The target is a DUF1824 family protein from Cyanobacteriota, possibly a single domain of it, and the binder is a helical minibinder of 66 residues.

Target sequence: MAVTQTDIRQVQTMVDTIVSHKAWGASLGVGSFITLEFGNPLPSNGEHQQTHGEWHLWIYCCAWRIEEGNEVLASSEDPRAKIELAVRRLEGLALNSIQLMPPAWDTVFNFDEEVFLRSFSIYSEESEHWMLYMPNGKVLSVGPGSSWSCESSALANYVV

Starting binder: KKISEEELEKILEKLQKQFDKYKPYFGNYDSFMKIFFESIEEIKKDYPGISHKDVNRLFYYVLFRR

Modelled complex:
């Protein structure tokens, strides 16, 4: 299905809700997954649960690069120690803007201090590139291919 | 194509057990991705009405409880 101007506007409106918030809890998950939190911390309901923000951004199955000024700090294929340092660079930075590049939804997250997180689509089927969990209980997902969705994350969604 | 509450609970238990079993070996991308994809394929085999995307989301719930 072709990406429409309405699709672009809808996705842009949802991601813009995190603009001006500072990233916190910047973390490298298993492999090269990046997770960032925005907004107020949500209450924890488990002893070993990591605290999450009102918005939770997960850079998932895609290639990515973190840049500062005219320098590449790390790319998703670099050794873990190098990418861990680059991911920590995002901590405390405000998000100034988000540029979406349809049809594949390559995305640039523009932070303070000339720091950029660029995500690149590498899957046309099955795997999302990134997801944004939002305070309204919905998850904005982009990818695979040209697809996007905004669906509730509630477990009841999966039950007849 | 949804599943019963009983099936959902069994899937979540299976995903949690697989995560817990291999958690001490995390820290290597290849090992995690192997566990991750094998868990998805087993669930899809045992519950053919559930999509790859849905299993992926359930695994995310197990990891982050969100």
């Amino acid at each position: 299905m072709a990406v429409t101007q309405t699709d672009i506007r809808q996705v842009q409106t949802m991601v813009d809700t995190i603009v001006s918030h500072k990233a916190w809890g910047a973390s490298l998950g298993v492999g090269s997954f990046i997770t960032l939190e925005f907004g107020n911390p949500l209450p924890s309901n488990g002893e070993h649960q990591q605290t999450h923000g009102e918005w939770h951004l997960w850079i998932y199955c895609c290639a990515w690069r973190i840049e500062e000024g005219n320098e590449v700090l790390a790319s998703s294929e670099d050794p873990r120690a190098k990418i861990e340092l680059a991911v920590r660079r995002l901590e405390g930075l405000a998000l100034n803007s988000i540029q979406l590049m349809p049809p594949a939804w390559d995305t640039v997250f523009n932070f303070d201090e000339e720091v950029f997180l660029r995500s690149f689509s590498i899957y046309s089927e099955e795997s999302e590139h990134w997801m944004l969990y939002m305070p309204n209980g919905k998850v904005l997902s982009v990818g695979p291919g040209s697809s996007w969705s905004c669906e509730s994350s509630a477990l009841a969604n999966y039950v007849v | 194509k949804k599943i019963s509450e009983e099936e959902l609970e069994k899937i979540l238990e299976k995903l949690q057990k697989q995560f817990d079993k291999y958690k001490p070996y995390f820290g290597n991308y290849d090992s995690f991705m192997k566990i991750f994809f094998e868990s998805i394929e087993e669930i899809k085999k045992d519950y053919p009405g559930i999509s790859h995307k849905d299993v992926n989301r359930l695994f995310y719930y197990v990891l982050f409880r969100r």

The target's site combines strand residues, including Phe33, Trp58 and Met131, with surrounding loops and a helical stretch near the C-terminus. It offers both aromatic surface and acidic side chains, several of them between Glu125 and Glu128.

All structures and binding effects described here are computed, and none is measured. Each candidate is built on the reference, the best design so far, and compared with it. The first reference is the starting binder, which has no reliably modelled position on the target.

## Candidate 1

With L8G in helix 1 and F32Y in helix 2, predicted affinity falls. Neither design docks convincingly, so contacts cannot explain why, although glycine generally destabilizes helices. Both swaps are dropped.

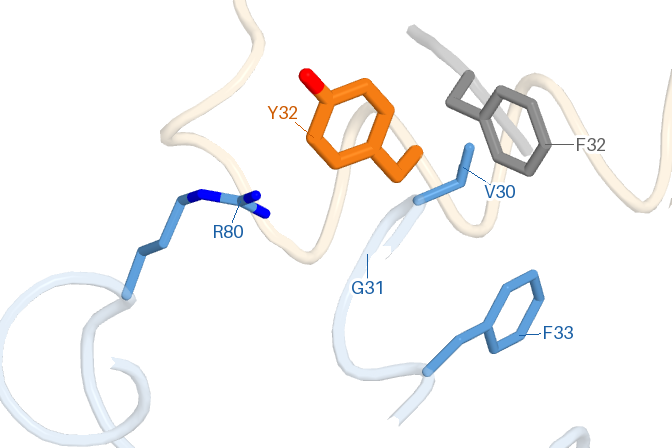
F32Y near target Val30, Gly31, Phe33 and Arg80, with the old side chain gray, the new one orange and target residues blue. Here and below, any dashes link polar atoms that lie close in one sampled model; only those that persist from model to model count as bonds in the text.

## Candidate 2

I3L in the opening loop, with R57K and F64Y in helix 3, comes out behind in the prediction. These swaps are conservative, and the placement stays too uncertain to interpret. The starting binder remains the reference.

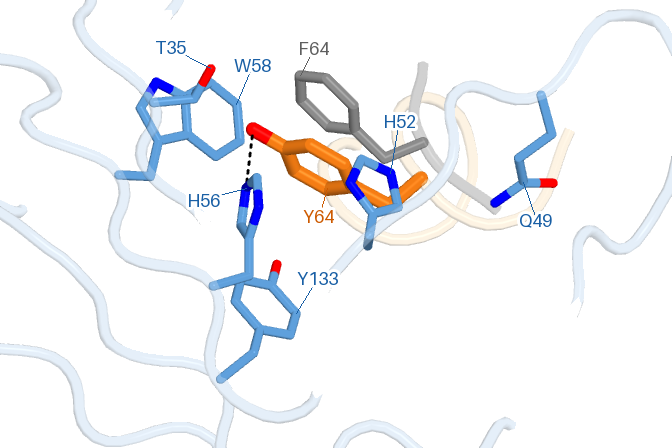
F64Y with target His52, His56, Trp58 and Tyr133.

## Candidate 3

Y29V and M33R in helix 2, plus Y60I in helix 3, raise predicted affinity. A defined interface now appears. Binder Val29 and Arg33 both rest against target Cys61 and Tyr123, and Arg33 hydrogen-bonds to target Ser127. Binder Ile60 sits on target Trp58, Tyr60 and Met131.

Replacing two tyrosines with compact hydrophobic residues may let the helices settle closer, though no swap can be credited alone. This becomes the reference.

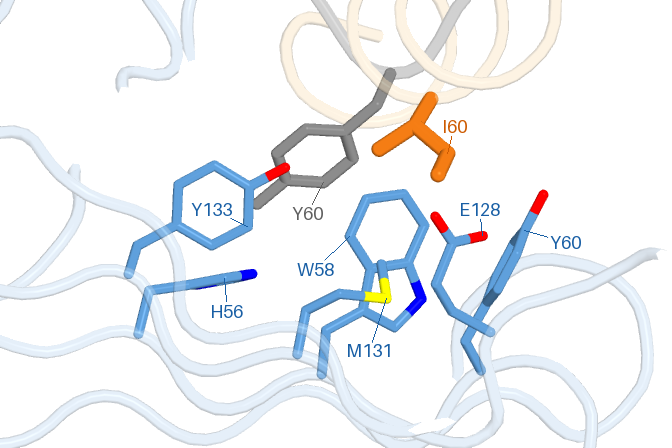
Y60I among target Trp58, Tyr60 and Met131.

## Candidate 4

Carrying D54F, R57K and Y61F in helix 3, this candidate is expected to be a weaker binder. In the reference, binder Asp54 touches target Tyr158 and binder Tyr61 touches target Leu155. Binder Arg57 forms salt bridges with target Glu128 and Glu151 and a hydrogen bond to Ser149.

The candidate loses its defined placement and is discarded. Lysine keeps the charge but may not bridge several partners as arginine's broad guanidinium group can.

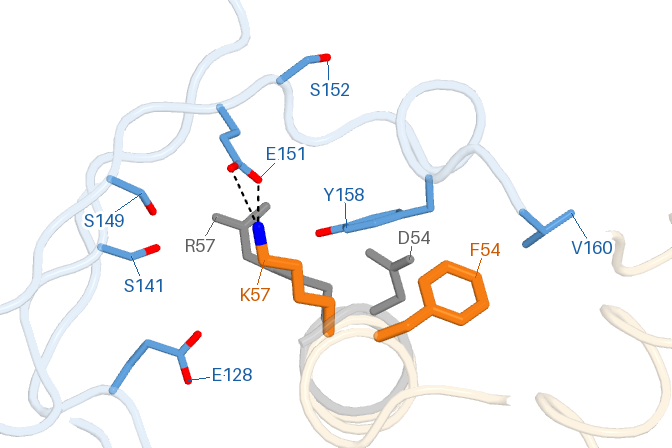
R57K and D54F with target Glu128, Ser149, Glu151 and Tyr158.

## Candidate 5

Predicted affinity falls with F19Y, F32M and Y61F, one in each helix. Binder positions 19 and 61 keep their respective target partners, Val30 and Leu155. Binder Phe32 had lain against target Phe33, Tyr60 and Cys61, whereas methionine reaches only target Val30. Losing that ring plausibly outweighs the packing gained elsewhere, and the reference stands.

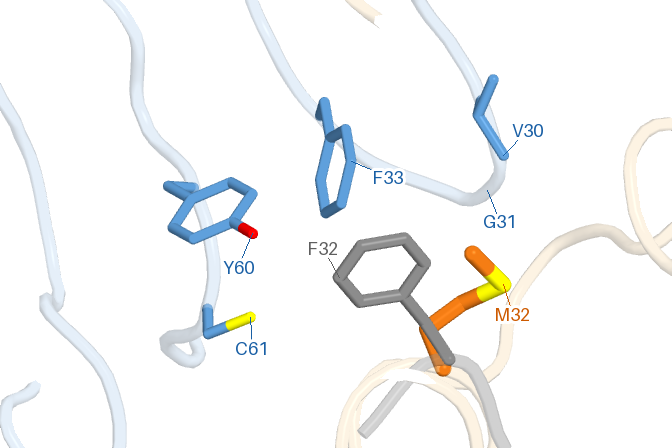
F32M beside target Val30, Phe33, Tyr60 and Cys61.

## Candidate 6

L8Y and F19I in helix 1, with N56R in helix 3, leave the design behind in the prediction. Previously, binder Leu8 grazed target Leu155 and Val159, binder Phe19 met target Val30, and binder Asn56 hydrogen-bonded to target Glu128. The candidate has no dependable docked arrangement, so the cause is unclear, and nothing is kept.

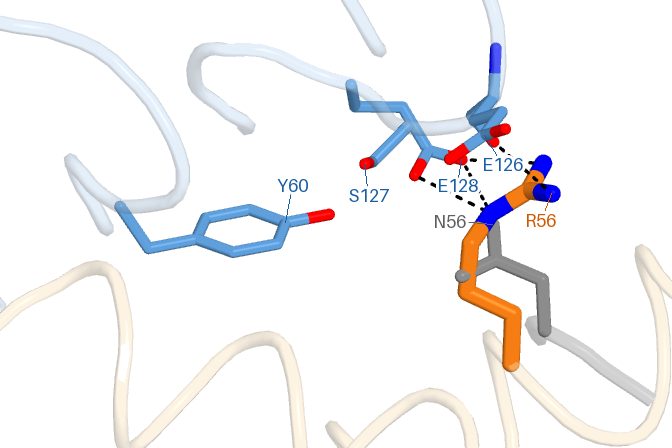
N56R near target Glu126, Ser127 and Glu128.

## Candidate 7

F32Y and S39I in helix 2, with N56R in helix 3, make predicted affinity rise sharply. Binder Tyr32 retains the ring packing on target Phe33 and Cys61 and adds hydrogen bonds to target Ser32 and the Tyr60 backbone. Binder Arg56 replaces asparagine's hydrogen bond to target Glu128 with a salt bridge and also bonds to the Glu126 backbone, a natural match for an acidic loop. Position 39 has no lasting target contact with either side chain.

All three enter the reference. F32Y and N56R each appeared in a losing candidate earlier, so a combination's outcome need not describe its members.

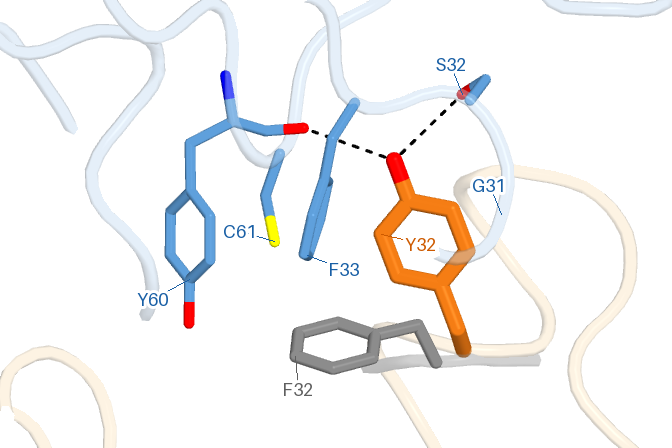
F32Y with target Gly31, Ser32, Phe33, Tyr60 and Cys61.

## Candidate 8

Combining F19M in helix 1, R57N in helix 3 and R66L at the tail, this candidate is expected to be a much weaker binder. It no longer settles reliably on the target. Binder Phe19 had touched target Val30, and Arg66 only brushed target Gln50. The likeliest cost is at binder position 57, where short, neutral asparagine cannot replace two salt bridges. The swaps are dropped.

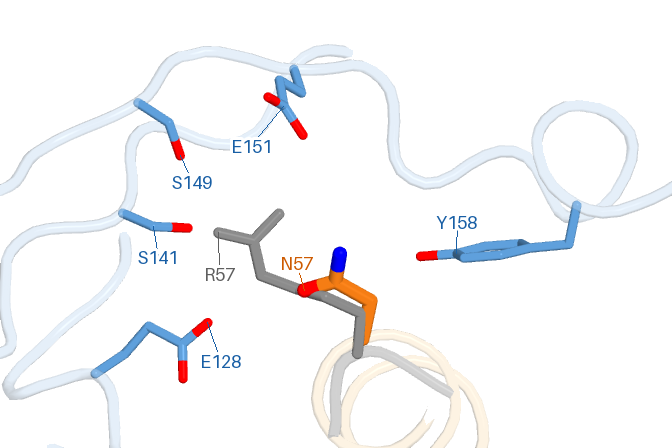
R57N laid onto the reference's pose, with target Glu128, Ser149 and Glu151.

## Candidate 9

F37H in helix 2 and R57L in helix 3 come out far behind in the prediction. Binder Leu57 touches target Tyr158 but gives up arginine's bonds to Glu128, Glu151 and Ser149. Target Glu126 also loses most of its packing with binder position 37 and its hydrogen bond from binder His52. Hydrophobic contact seems a poor substitute for pairing with these acids, and the reference holds.

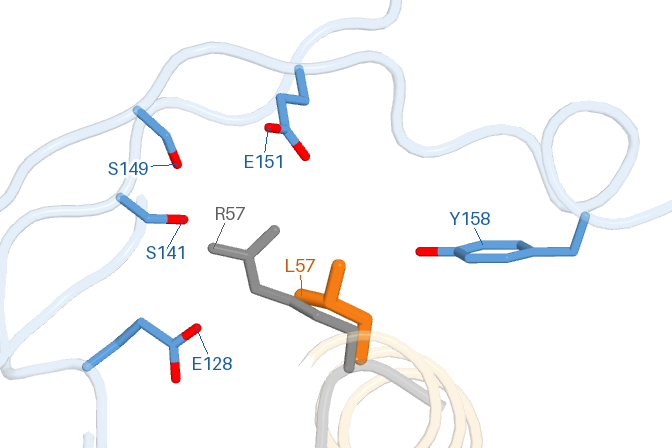
R57L with target Glu128, Ser149, Glu151 and Tyr158.

## Candidate 10

R33M and F36K in helix 2, with V55I in helix 3, leave predicted affinity about level. Binder Met33 still meets target Cys61 and Tyr123 but loses a hydrogen bond to the Glu125 backbone. Binder Lys36 trades phenylalanine's packing on target Phe33, Tyr60 and Cys61 for a salt bridge to Glu126 and a hydrogen bond to Ser127. Position 55 makes no regular target contact. Gains and losses may cancel, and the reference is unchanged.

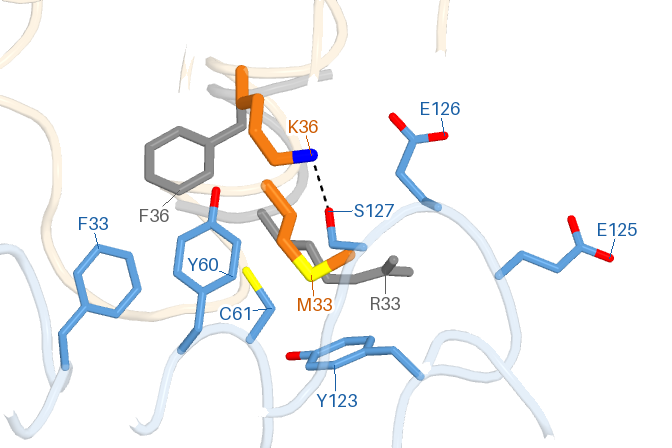
R33M and F36K with target Cys61, Tyr123, Glu126 and Ser127.

## Candidate 11

With F64Y in helix 3 and R66Q at the tail, the design is expected to be a stronger binder. Binder Tyr64 keeps phenylalanine's packing on target His52, His56 and Tyr133, loses Trp58, and gains a backbone hydrogen bond with His52. Binder Gln66 only skims target residues 48 to 50.

Farther away, binder Asn28 exchanges its bond to the target Glu77 side chain for backbone bonds to Ser76, Glu77 and Asp78, while binder Tyr32 loses its bond to target Ser32. The benefit may therefore reflect a small overall adjustment. Both swaps join the reference.

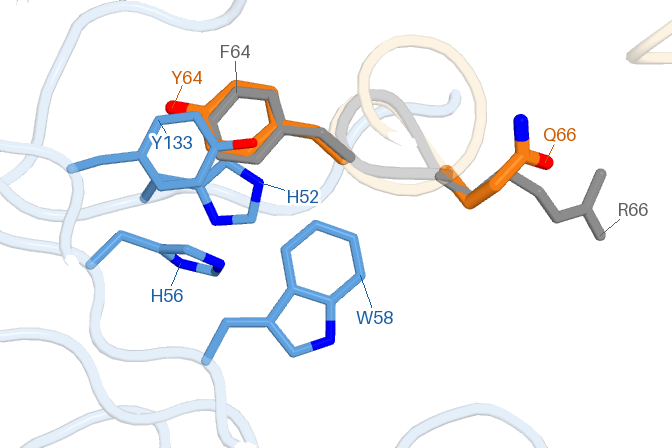
F64Y against target His52, His56, Trp58 and Tyr133.

## Candidate 12

Predicted affinity falls steeply with Q18F in helix 1 and R33M in helix 2. Binder position 18 stays free of persistent target contacts, and Met33 keeps target Cys61 and Tyr123 while adding Glu126 and Ser127. Contacts explain the drop poorly. One possibility is that positive charge matters near the acidic loop, and that Lys36 supplied it when R33M appeared in candidate 10, but Q18F could also contribute. Neither is kept.

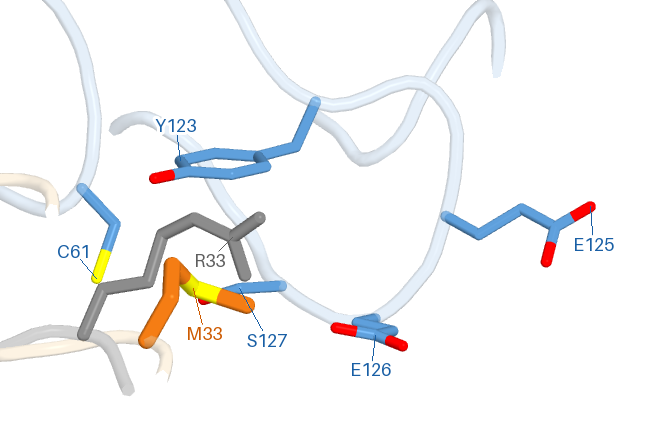
R33M with target Cys61, Tyr123, Glu126 and Ser127.

## Candidate 13

L58I, L63I and R65N, all in helix 3, come out roughly even in the prediction. Binder Ile58 still touches target Tyr158, Ile63 keeps target Trp58 but loses Tyr60, and position 65 remains marginal beside target Gln49. Similar hydrophobic side chains seem tolerated here. Binder Asn28 loses its three backbone bonds, suggesting they are not essential. The reference stays.

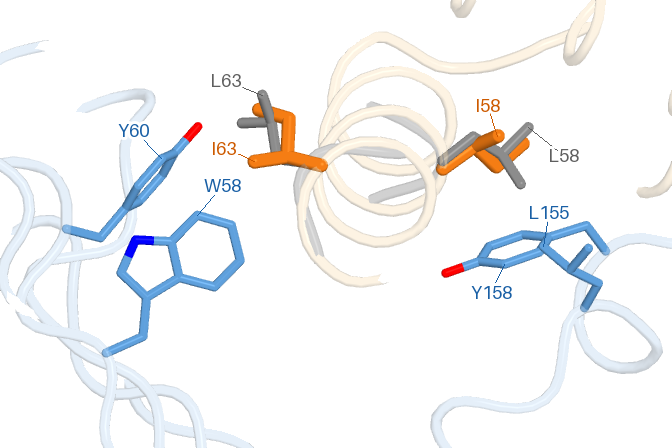
L63I and L58I with target Trp58, Tyr60 and Tyr158.

## Candidate 14

F36W and F37D in helix 2 put this candidate behind in the prediction. Binder Trp36 fails to hold phenylalanine's contacts with target Tyr60 and Cys61. Binder Asp37 places a negative charge beside target Glu126, where a ring used to pack. Poor fit and repulsion are both plausible costs, and the swaps are discarded.

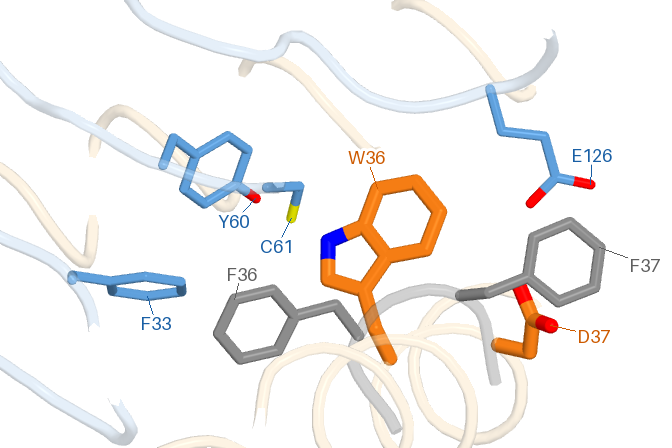
F36W and F37D near target Tyr60, Cys61 and Glu126.

## Candidate 15

K2Y in the opening loop and L63H in helix 3 lower predicted affinity. Binder Lys2 had lain along target Tyr158, Val159 and Val160, which tyrosine scarcely reaches. Binder His63 keeps target Trp58 but loses Tyr60. Isoleucine lost that contact too without an evident net cost, so histidine's polarity or the looser N-terminus is a likelier explanation. The reference is retained.

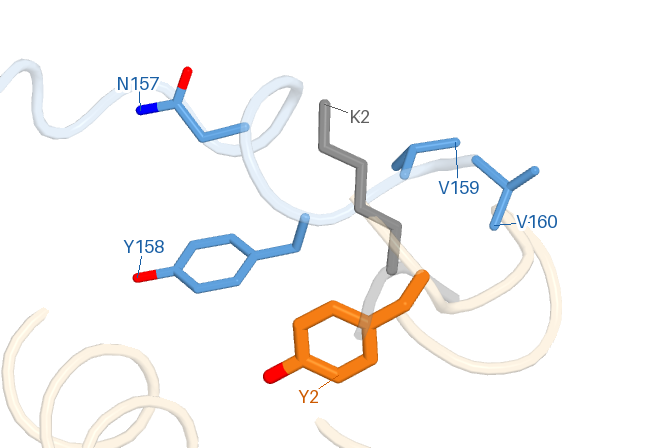
K2Y alongside target Tyr158, Val159 and Val160.

## Candidate 16

With D30F in helix 2 and L63Y in helix 3, the candidate is expected to be a weaker binder. Binder Phe30 replaces aspartate's hydrogen bond to target Tyr123 with packing on Tyr123 and Glu77. Binder Tyr63 leaves target Tyr60 and reaches Val30 and Phe33, while binder Phe19 loses target Val30. The larger rings may displace useful contacts, and neither is adopted.

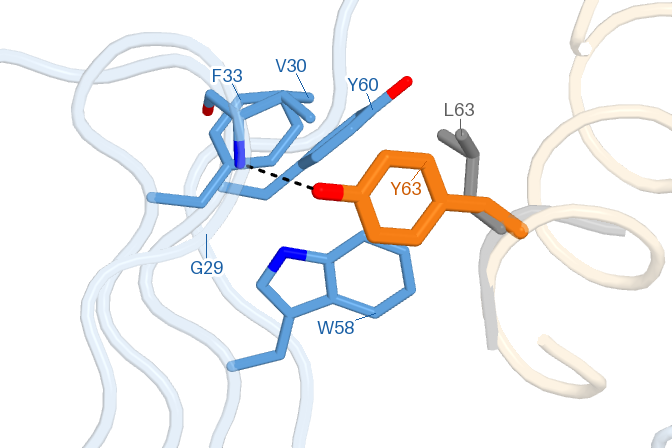
L63Y among target Val30, Phe33, Trp58 and Tyr60.

## What the target wants

The best design is candidate 11, carrying Y29V, F32Y, M33R, S39I, N56R, Y60I, F64Y and R66Q. It has a confidently modelled interface and is expected to be a much stronger binder than the start.

Final binder: KKISEEELEKILEKLQKQFDKYKPYFGNVDSYRKIFFEIIEEIKKDYPGISHKDVRRLFIYVLYRQ

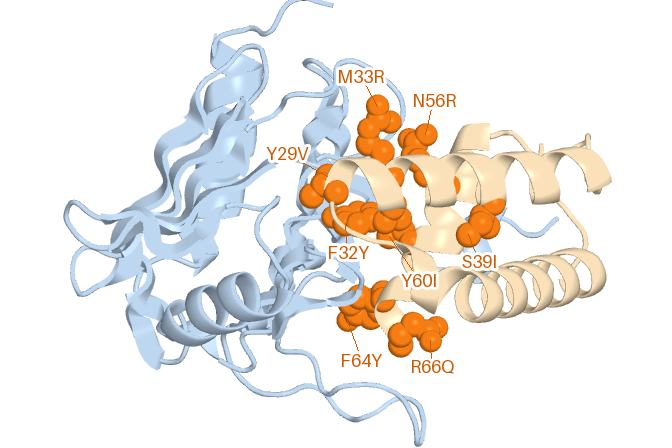
The whole final complex, with the target pale blue, the binder pale orange and side chains that differ from the start as orange spheres.

Because swaps came in groups, individual preferences are inferences. The predictions favor arginines facing the target's acids: binder Arg57 for Glu128 and Glu151, Arg56 for Glu126 and Glu128, and probably Arg33 nearby. Every candidate that replaces Arg57 comes out behind in the prediction.

They also favor compact hydrophobic residues at binder positions 29, 60 and 63, covering target Cys61, Tyr123, Trp58, Tyr60 and Met131. Rings suit binder Phe19 on target Val30, Tyr32 on Phe33 and Cys61, Phe36 on Tyr60, Phe37 on Glu126, and Tyr64 on His52, His56 and Tyr133. At the edges, they favor keeping binder Lys2 along the target's C-terminus and Asp30 bonded to target Tyr123.

The changes to avoid, by these predictions, are an acid beside target Glu126, loss of the ring at binder position 32, tryptophan at 36, and histidine or tyrosine at 63.